Engineer: How does a small helical binder grip a surface where charged glutamates sit among uncharged side chains and exposed backbone? The target is a DUF488 family protein from Bacillaceae.

Target: MQFLTIGVYGFTEVEFFEALVKNQVDLFIDIRQRRGVRGKKYSFVNSKYLQNKLKELGIQYIHKKELAPTNEIREAQKKADELNRVSKSQRMQLGTVFRDKYILTILDNFELEQLTEKLETQYENAVLFCVESTPKACHRGIIAEKLTQLGYSTRHIIK

Starting minibinder: MREEFRAVIAELKERYGLPDEVARAMEDINDSERVAFLAIKAMLAAFPGDEELVALLRRRNRLKRRLRLAQ

A model of the two together, with the target as the first chain:
Amino acid sequence: MQFLTIGVYGFTEVEFFEALVKNQVDLFIDIRQRRGVRGKKYSFVNSKYLQNKLKELGIQYIHKKELAPTNEIREAQKKADELNRVSKSQRMQLGTVFRDKYILTILDNFELEQLTEKLETQYENAVLFCVESTPKACHRGIIAEKLTQLGYSTRHIIK
Amino acid sequence: MREEFRAVIAELKERYGLPDEVARAMEDINDSERVAFLAIKAMLAAFPGDEELVALLRRRNRLKRRLRLAQ
């Protein structure tokens, strides 16, 4: 089983869904706390529309809110972004405070290997989704590192 | 750990009728996993609700991952 990562910032709707099909994705794992974005530019990843498109493509959807960062963890990064004068869409890398808190309080307390062993008998190519342009700016990158440590093939879909 | 990996595949062959060609692909730790995945899906469909089969397949998958990490 291969794990992929994808963001949405910088993709058109066509490019985003073509990237999933091109990579033979059969499982879409939404790791966002909130399954929607503001405005129209990226509204194609709003949960209802996204799930309908994935269904049309034969891609199974699951939401793993348990893998989402807490509000406390997100607020620490939001404050760092404000001090650095970057938006969420412009952020290229998560801060060490976010990373350390996410690993210790979310990822280390999640039975990731138990989940992936179950998925491995059902799916061939799963994608981890959050909105950020790069995996270094998102918890999807941290999860992918853990999956590599567990011996899974991992790859980032980039534009 | 490699002996355990071979023993699990031998048990899949003996108990669940895994063809020799497929078993060789599943024993190759550097294989792309496409043949293994198709075989796993076929066996689970042929033996629905067989919890021992599920446990054997998960153990094979875990042992492969560990053997790849060790090389």

Analyst: Every structure and binding change here is computed, not measured. M1, Q2 and residues numbered above 100 are the target's; all others named are the binder's. Each variant is compared with the parent sequence, the best so far.

Engineer: F37 rests against Q122, Y123 and E124, and N61 against E120. R65 forms salt bridges with E113 and E117 and hydrogen bonds with Y152 and the L150 backbone. Do F to I at position 37, N to Q at 61 and R to K at 65 make the binder less effective?

Analyst: Yes, predicted binding is far weaker, with no reliable placement. Lysine may be unable to reproduce arginine's network, but no swap is isolated.

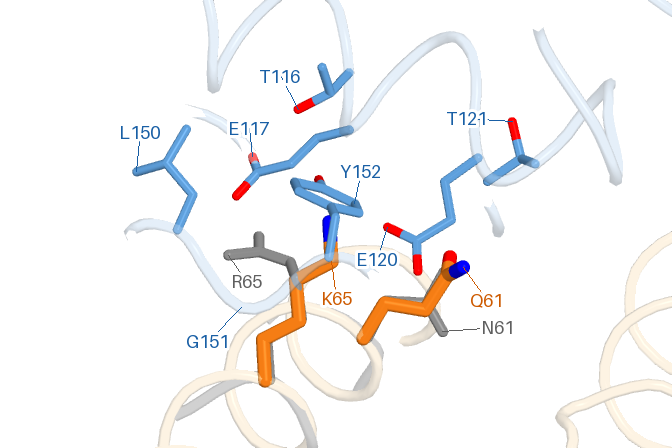
Swaps at 61 and 65 overlaid on the parent pose near E117, E120 and Y152, with old side chains gray, new ones orange and target residues blue. These views use one predicted model apiece and draw its polar contacts as dashes; the text counts only contacts that most of the models share.

Engineer: K41 grazes T121 and Q122, and L69 meets G151 beside the R65 network. Do K to R at position 41, R to Y at 65 and L to Y at 69 disrupt association?

Analyst: Yes, severely in the prediction, and the pose is uncertain. Losing the charge that pairs with E113 and E117 plausibly contributes.

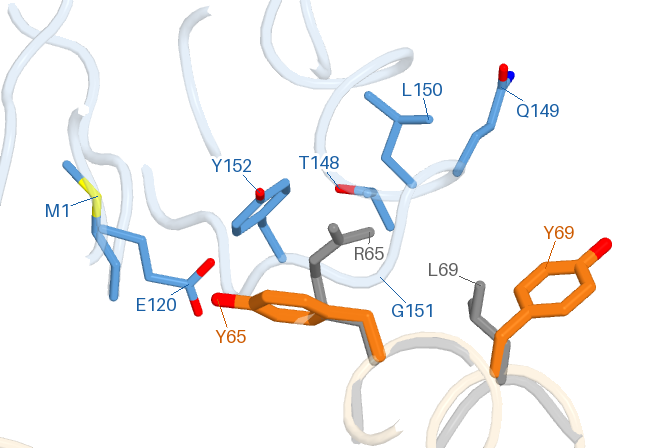
Tyrosines at 65 and 69 overlaid on the parent pose near L150, G151 and Y152.

Engineer: R34 pairs with E124. What would you expect from R to E at position 34, again with N to Q at 61 and R to K at 65?

Analyst: Weaker predicted binding, without a dependable pose. E34 might repel E124, though the other swaps are also suspects.

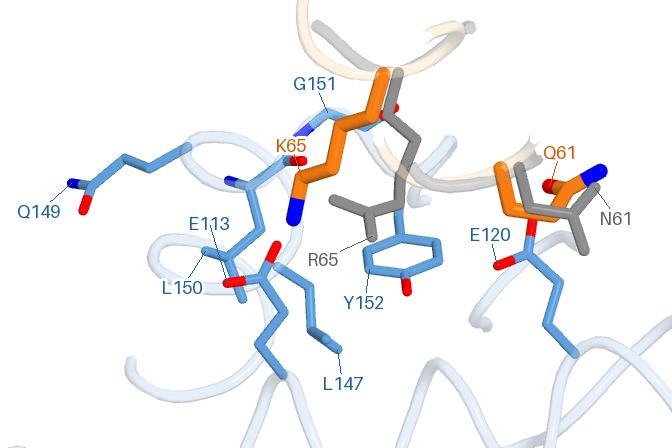
Swaps at 61 and 65 overlaid on the parent pose near E113, E120 and Y152.

Engineer: I40 sits against T121, which L44 only brushes. Evaluate R to P at position 34, I to F at 40 and L to K at 44.

Analyst: Predicted affinity decreases, and contacts are unresolved. Proline could disturb the helix, or phenylalanine crowd T121.

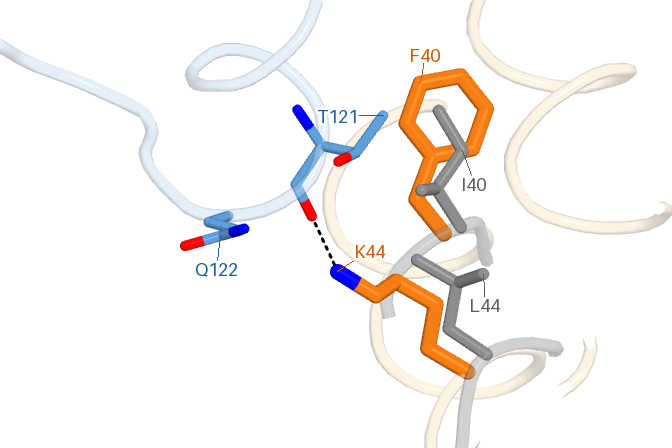
Swaps at 40 and 44 beside T121 and Q122.

Engineer: R62 forms a salt bridge with E117. What follows from F to K at position 37, R to K at 62 and L to Q at 69?

Analyst: Modelled binding becomes much weaker, with no clear docking. Two hydrophobic contact residues turn polar, probably sacrificing packing.

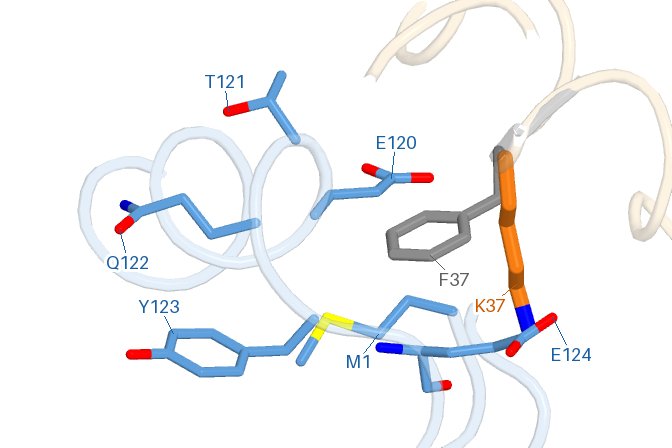
F to K at position 37 overlaid on the parent pose near Q122, Y123 and E124.

Engineer: Loop residue I29 has no lasting contact. Do I to L at position 29, R to P at 34 and F to M at 37 make binding less effective?

Analyst: Yes, far less, as computed. The placement is unreliable, perhaps because both partners of E124 change together.

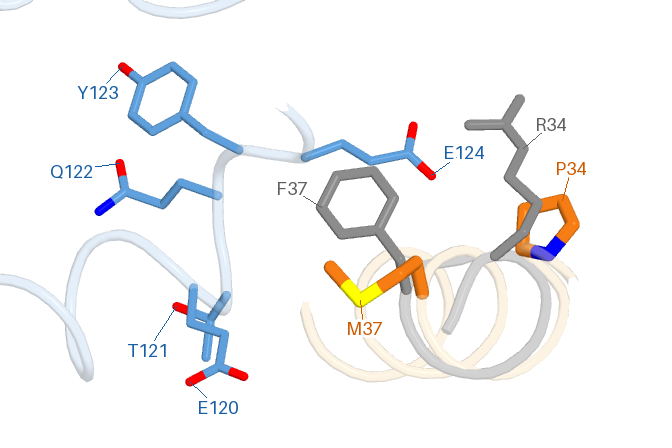
Swaps at 34 and 37 overlaid on the parent pose near Y123 and E124.

Engineer: R58 leans on K118. Do F to L at position 37, R to K at 58 and L to E at 69 disrupt association?

Analyst: Yes, predicted association weakens, leaving no trustworthy pose. Leucine may cover less surface than the ring, and glutamate may suit G151 poorly.

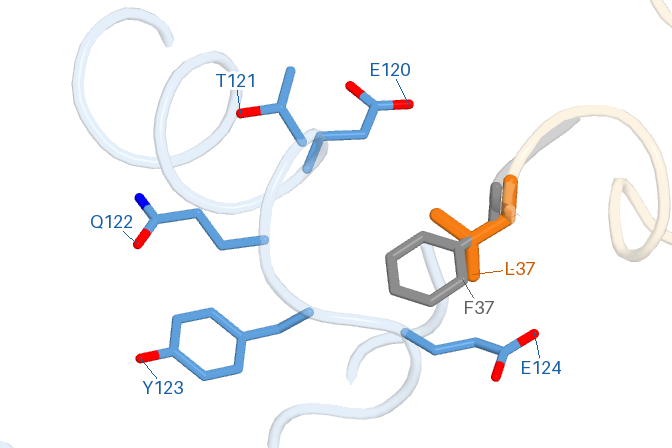
F to L at position 37 overlaid on the parent pose near Q122, Y123 and E124.

Engineer: What about F to V at position 37, L to S at 44 and N to K at 61, all facing the stretch from E120 to E124?

Analyst: Expect much weaker binding, with unsettled contacts. Valine is small and a poor helix former, although it never appears alone.

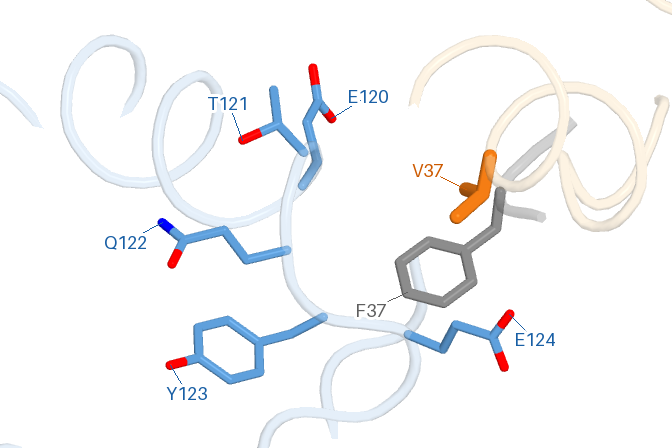
F to V at position 37 near Q122, Y123 and E124.

Engineer: Evaluate K to L at position 41 and L to Q at 44, where both old residues skim T121.

Analyst: Predicted affinity increases, and this becomes the parent sequence. L41 stays marginal, while Q44 hydrogen bonds to the T121 backbone. That bond, impossible for a leucine side chain, is the likelier explanation, though the swaps come together.

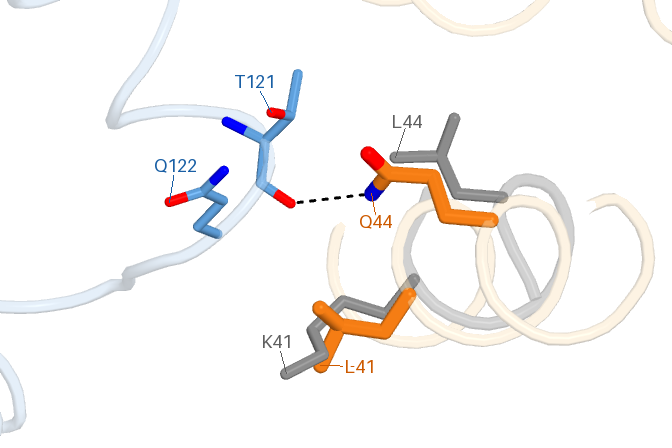
Swaps at 41 and 44 beside T121 and Q122.

Engineer: R34 still meets E124, R65 its two glutamates, and L69 G151. What follows from R to K at position 34, R to Q at 65 and L to V at 69?

Analyst: Computed binding becomes far weaker, without a credible pose. Neutral glutamine cannot form salt bridges, which probably matters.

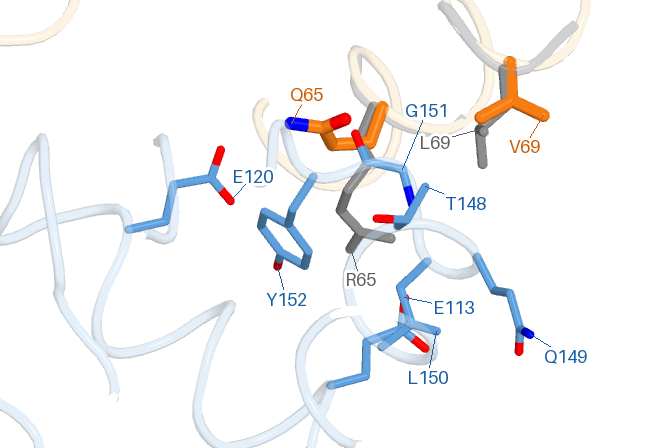
Swaps at 65 and 69 overlaid on the parent pose near E113, G151 and Y152.

Engineer: Q44 holds T121, R62 holds E117, and L69 covers G151. Do Q to H at position 44, R to N at 62 and L to H at 69 make the binder less effective?

Analyst: Yes, by a large predicted margin. The arrangement is uncertain, possibly because three separate footholds change at once.

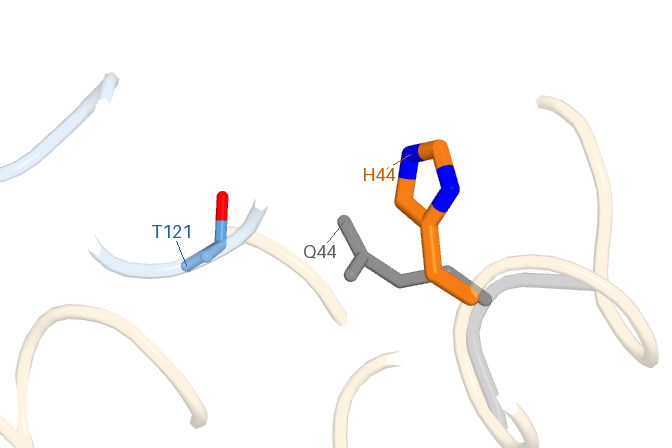
Q to H at position 44 overlaid on the parent pose beside T121.

Engineer: L41 and L57 only graze T121, and R58 contacts K118. Do L to K at position 41, L to I at 57 and R to K at 58 disrupt association?

Analyst: No, predicted association improves, and all three swaps carry forward. I57 settles against T121, K58 lies along E117 and K118, and the restored K41 remains peripheral. Closer packing probably helps, and leucine at 41 appears dispensable.

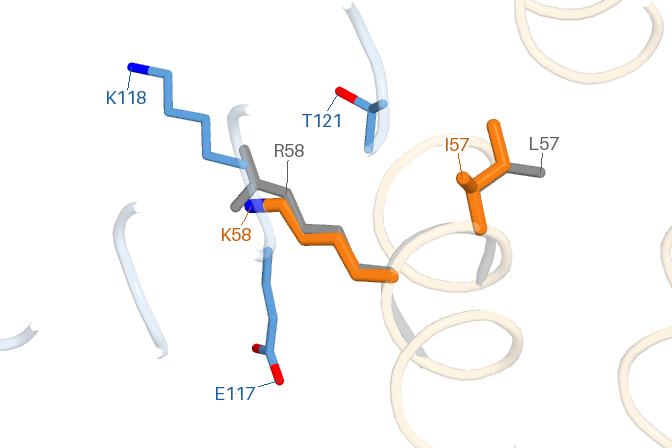
Swaps at 57 and 58 beside E117, K118 and T121.

Engineer: R66 now forms a salt bridge with E113. What would you expect from Q to L at position 44, R to Q at 62 and R to P at 66?

Analyst: Much weaker predicted binding, with no secure placement. The swaps remove groups behind a hydrogen bond and two salt bridges, and proline may distort the helix carrying R65.

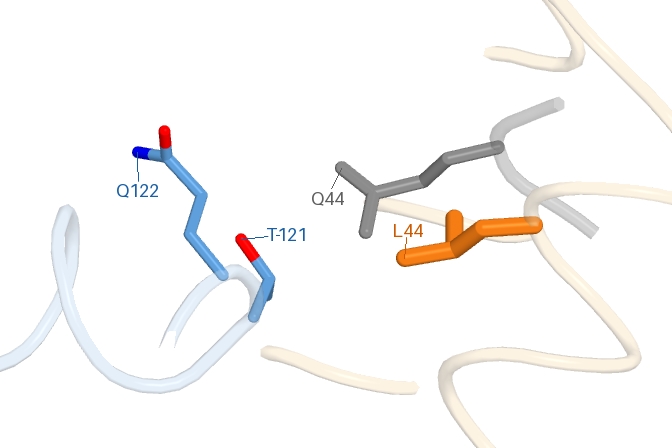
Q to L at position 44 beside T121 and Q122.

Engineer: Neither D31, in a loop, nor E33, in the following helix, has a steady partner. Evaluate D to G at position 31, E to R at 33 and R to K at 66.

Analyst: Computed affinity increases, giving a new parent sequence. R33 reaches Q2, although K66 loses the E113 bridge and R34 stops packing against E124. The new contact could help, as could removing two negative charges near an acidic target.

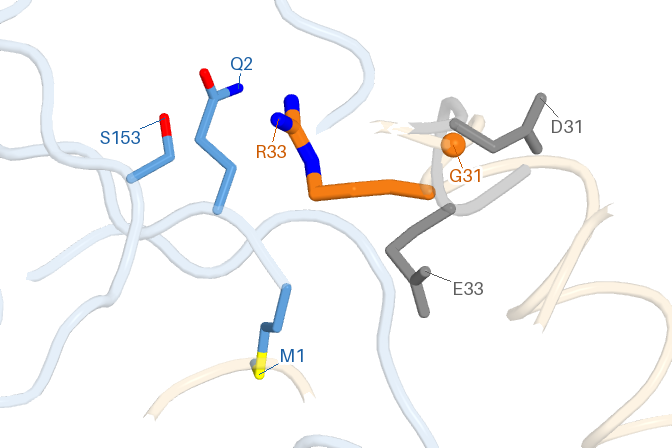
Swaps at 31 and 33 with M1, Q2 and S153.

Engineer: M43 and K66 make no lasting contacts. What consequence do M to L at position 43 and K to Y at 66 have?

Analyst: Essentially none for predicted binding, so the parent sequence stays. Y66 hydrogen bonds to E113 and R34 returns to E124, but added contacts need not bring improvement.

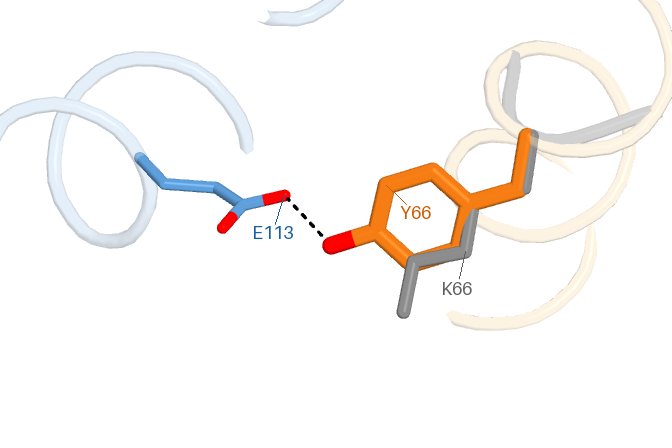
K to Y at position 66 beside E113.

Engineer: Q44 bonds to T121, N61 touches E120, and R65 keeps its network. Do Q to E at position 44, N to I at 61 and R to Q at 65 make binding less effective?

Analyst: Yes, far less in the prediction, with no definite pose. Adding an acid while removing arginine probably suits these glutamates badly.

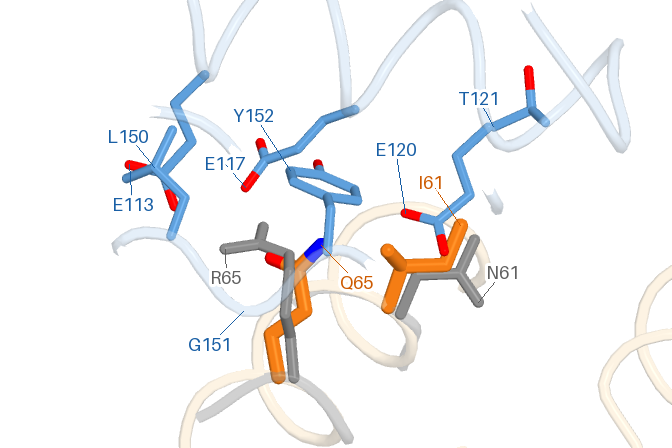
Swaps at 61 and 65 overlaid on the parent pose near E113, E117 and E120.

Engineer: E21, K64 and K66 lack steady partners. Do E to D at position 21, K to A at 64 and K to Y at 66 disrupt association?

Analyst: No, modelled association is about the same, and the swaps are not kept. Y66 again bonds to E113 and R34 meets E124, without evident benefit.

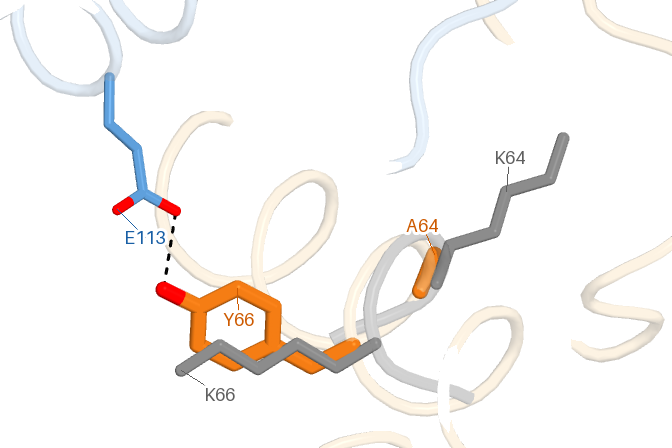
Swaps at 64 and 66 with E113.

Engineer: K41 skims T121 and Q122, while N61 rests on E120. What would you expect from K to L at position 41 and N to Y at 61?

Analyst: Much weaker predicted binding. Y61 contacts E120 and bonds to its backbone, but I40 loses T121 and R65 loses its L150 backbone bond. Since L41 is tolerated in an earlier parent sequence, the bulky tyrosine is the likelier cause, perhaps wedging the surfaces apart.

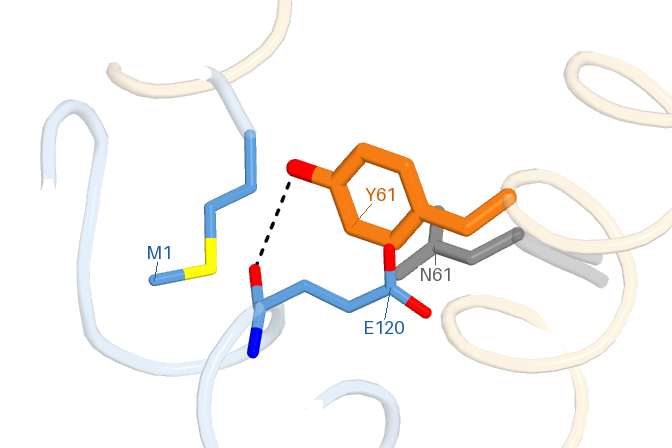
N to Y at position 61 with M1 and E120.

Engineer: F5 and V22 have no steady target contact, while R33 touches Q2. Evaluate F to M at position 5, V to I at 22 and R to P at 33.

Analyst: Predicted affinity shows no discernible change, so the parent sequence stands. P33 gives up Q2 while R34 regains E124, suggesting that the Q2 contact is replaceable.

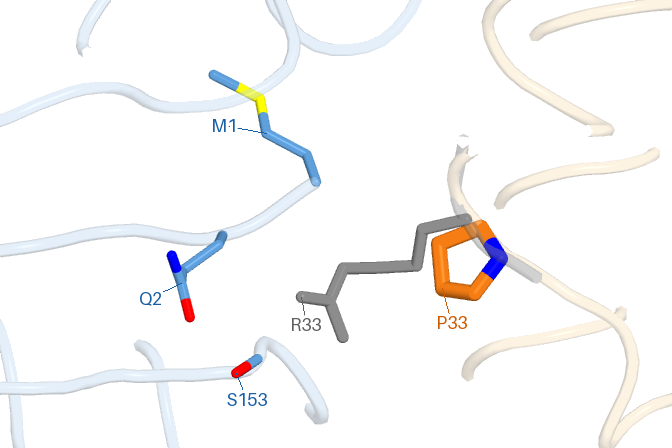
R to P at position 33 with M1, Q2 and S153.

Engineer: Which design comes out best overall?

Analyst: The one carrying G31, R33, Q44, I57, K58 and K66, predicted to bind far better than the start, with a confidently modelled interface.

Final sequence: MREEFRAVIAELKERYGLPDEVARAMEDINGSRRVAFLAIKAMQAAFPGDEELVALIKRRNRLKRKLRLAQ

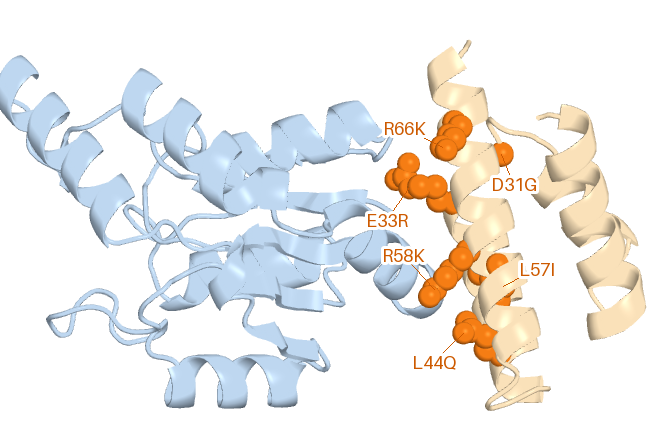
The final complex, with the target pale blue, the binder pale orange and side chains differing from the start as orange spheres.

Engineer: What does this target want from a binder?

Analyst: The predictions favor arginine at 65, linking E113, E117, Y152 and the L150 backbone, with another at 62 for E117. Around T121, they favor isoleucines at 40 and 57 and a glutamine at 44 that bonds to the backbone. An aromatic F37 covers Q122 through E124, K58 lies along E117 and K118, compact N61 fits against E120, and hydrophobic L69 covers L150 and G151. Positions 33 and 66 are more forgiving.

They disfavor a bulky ring at 61 and variants that replace F37, R62, R65 or L69, put acids at 34, 44 or 69, or put proline at 34 or 66. Because those swaps come in groups, each individual preference remains an inference.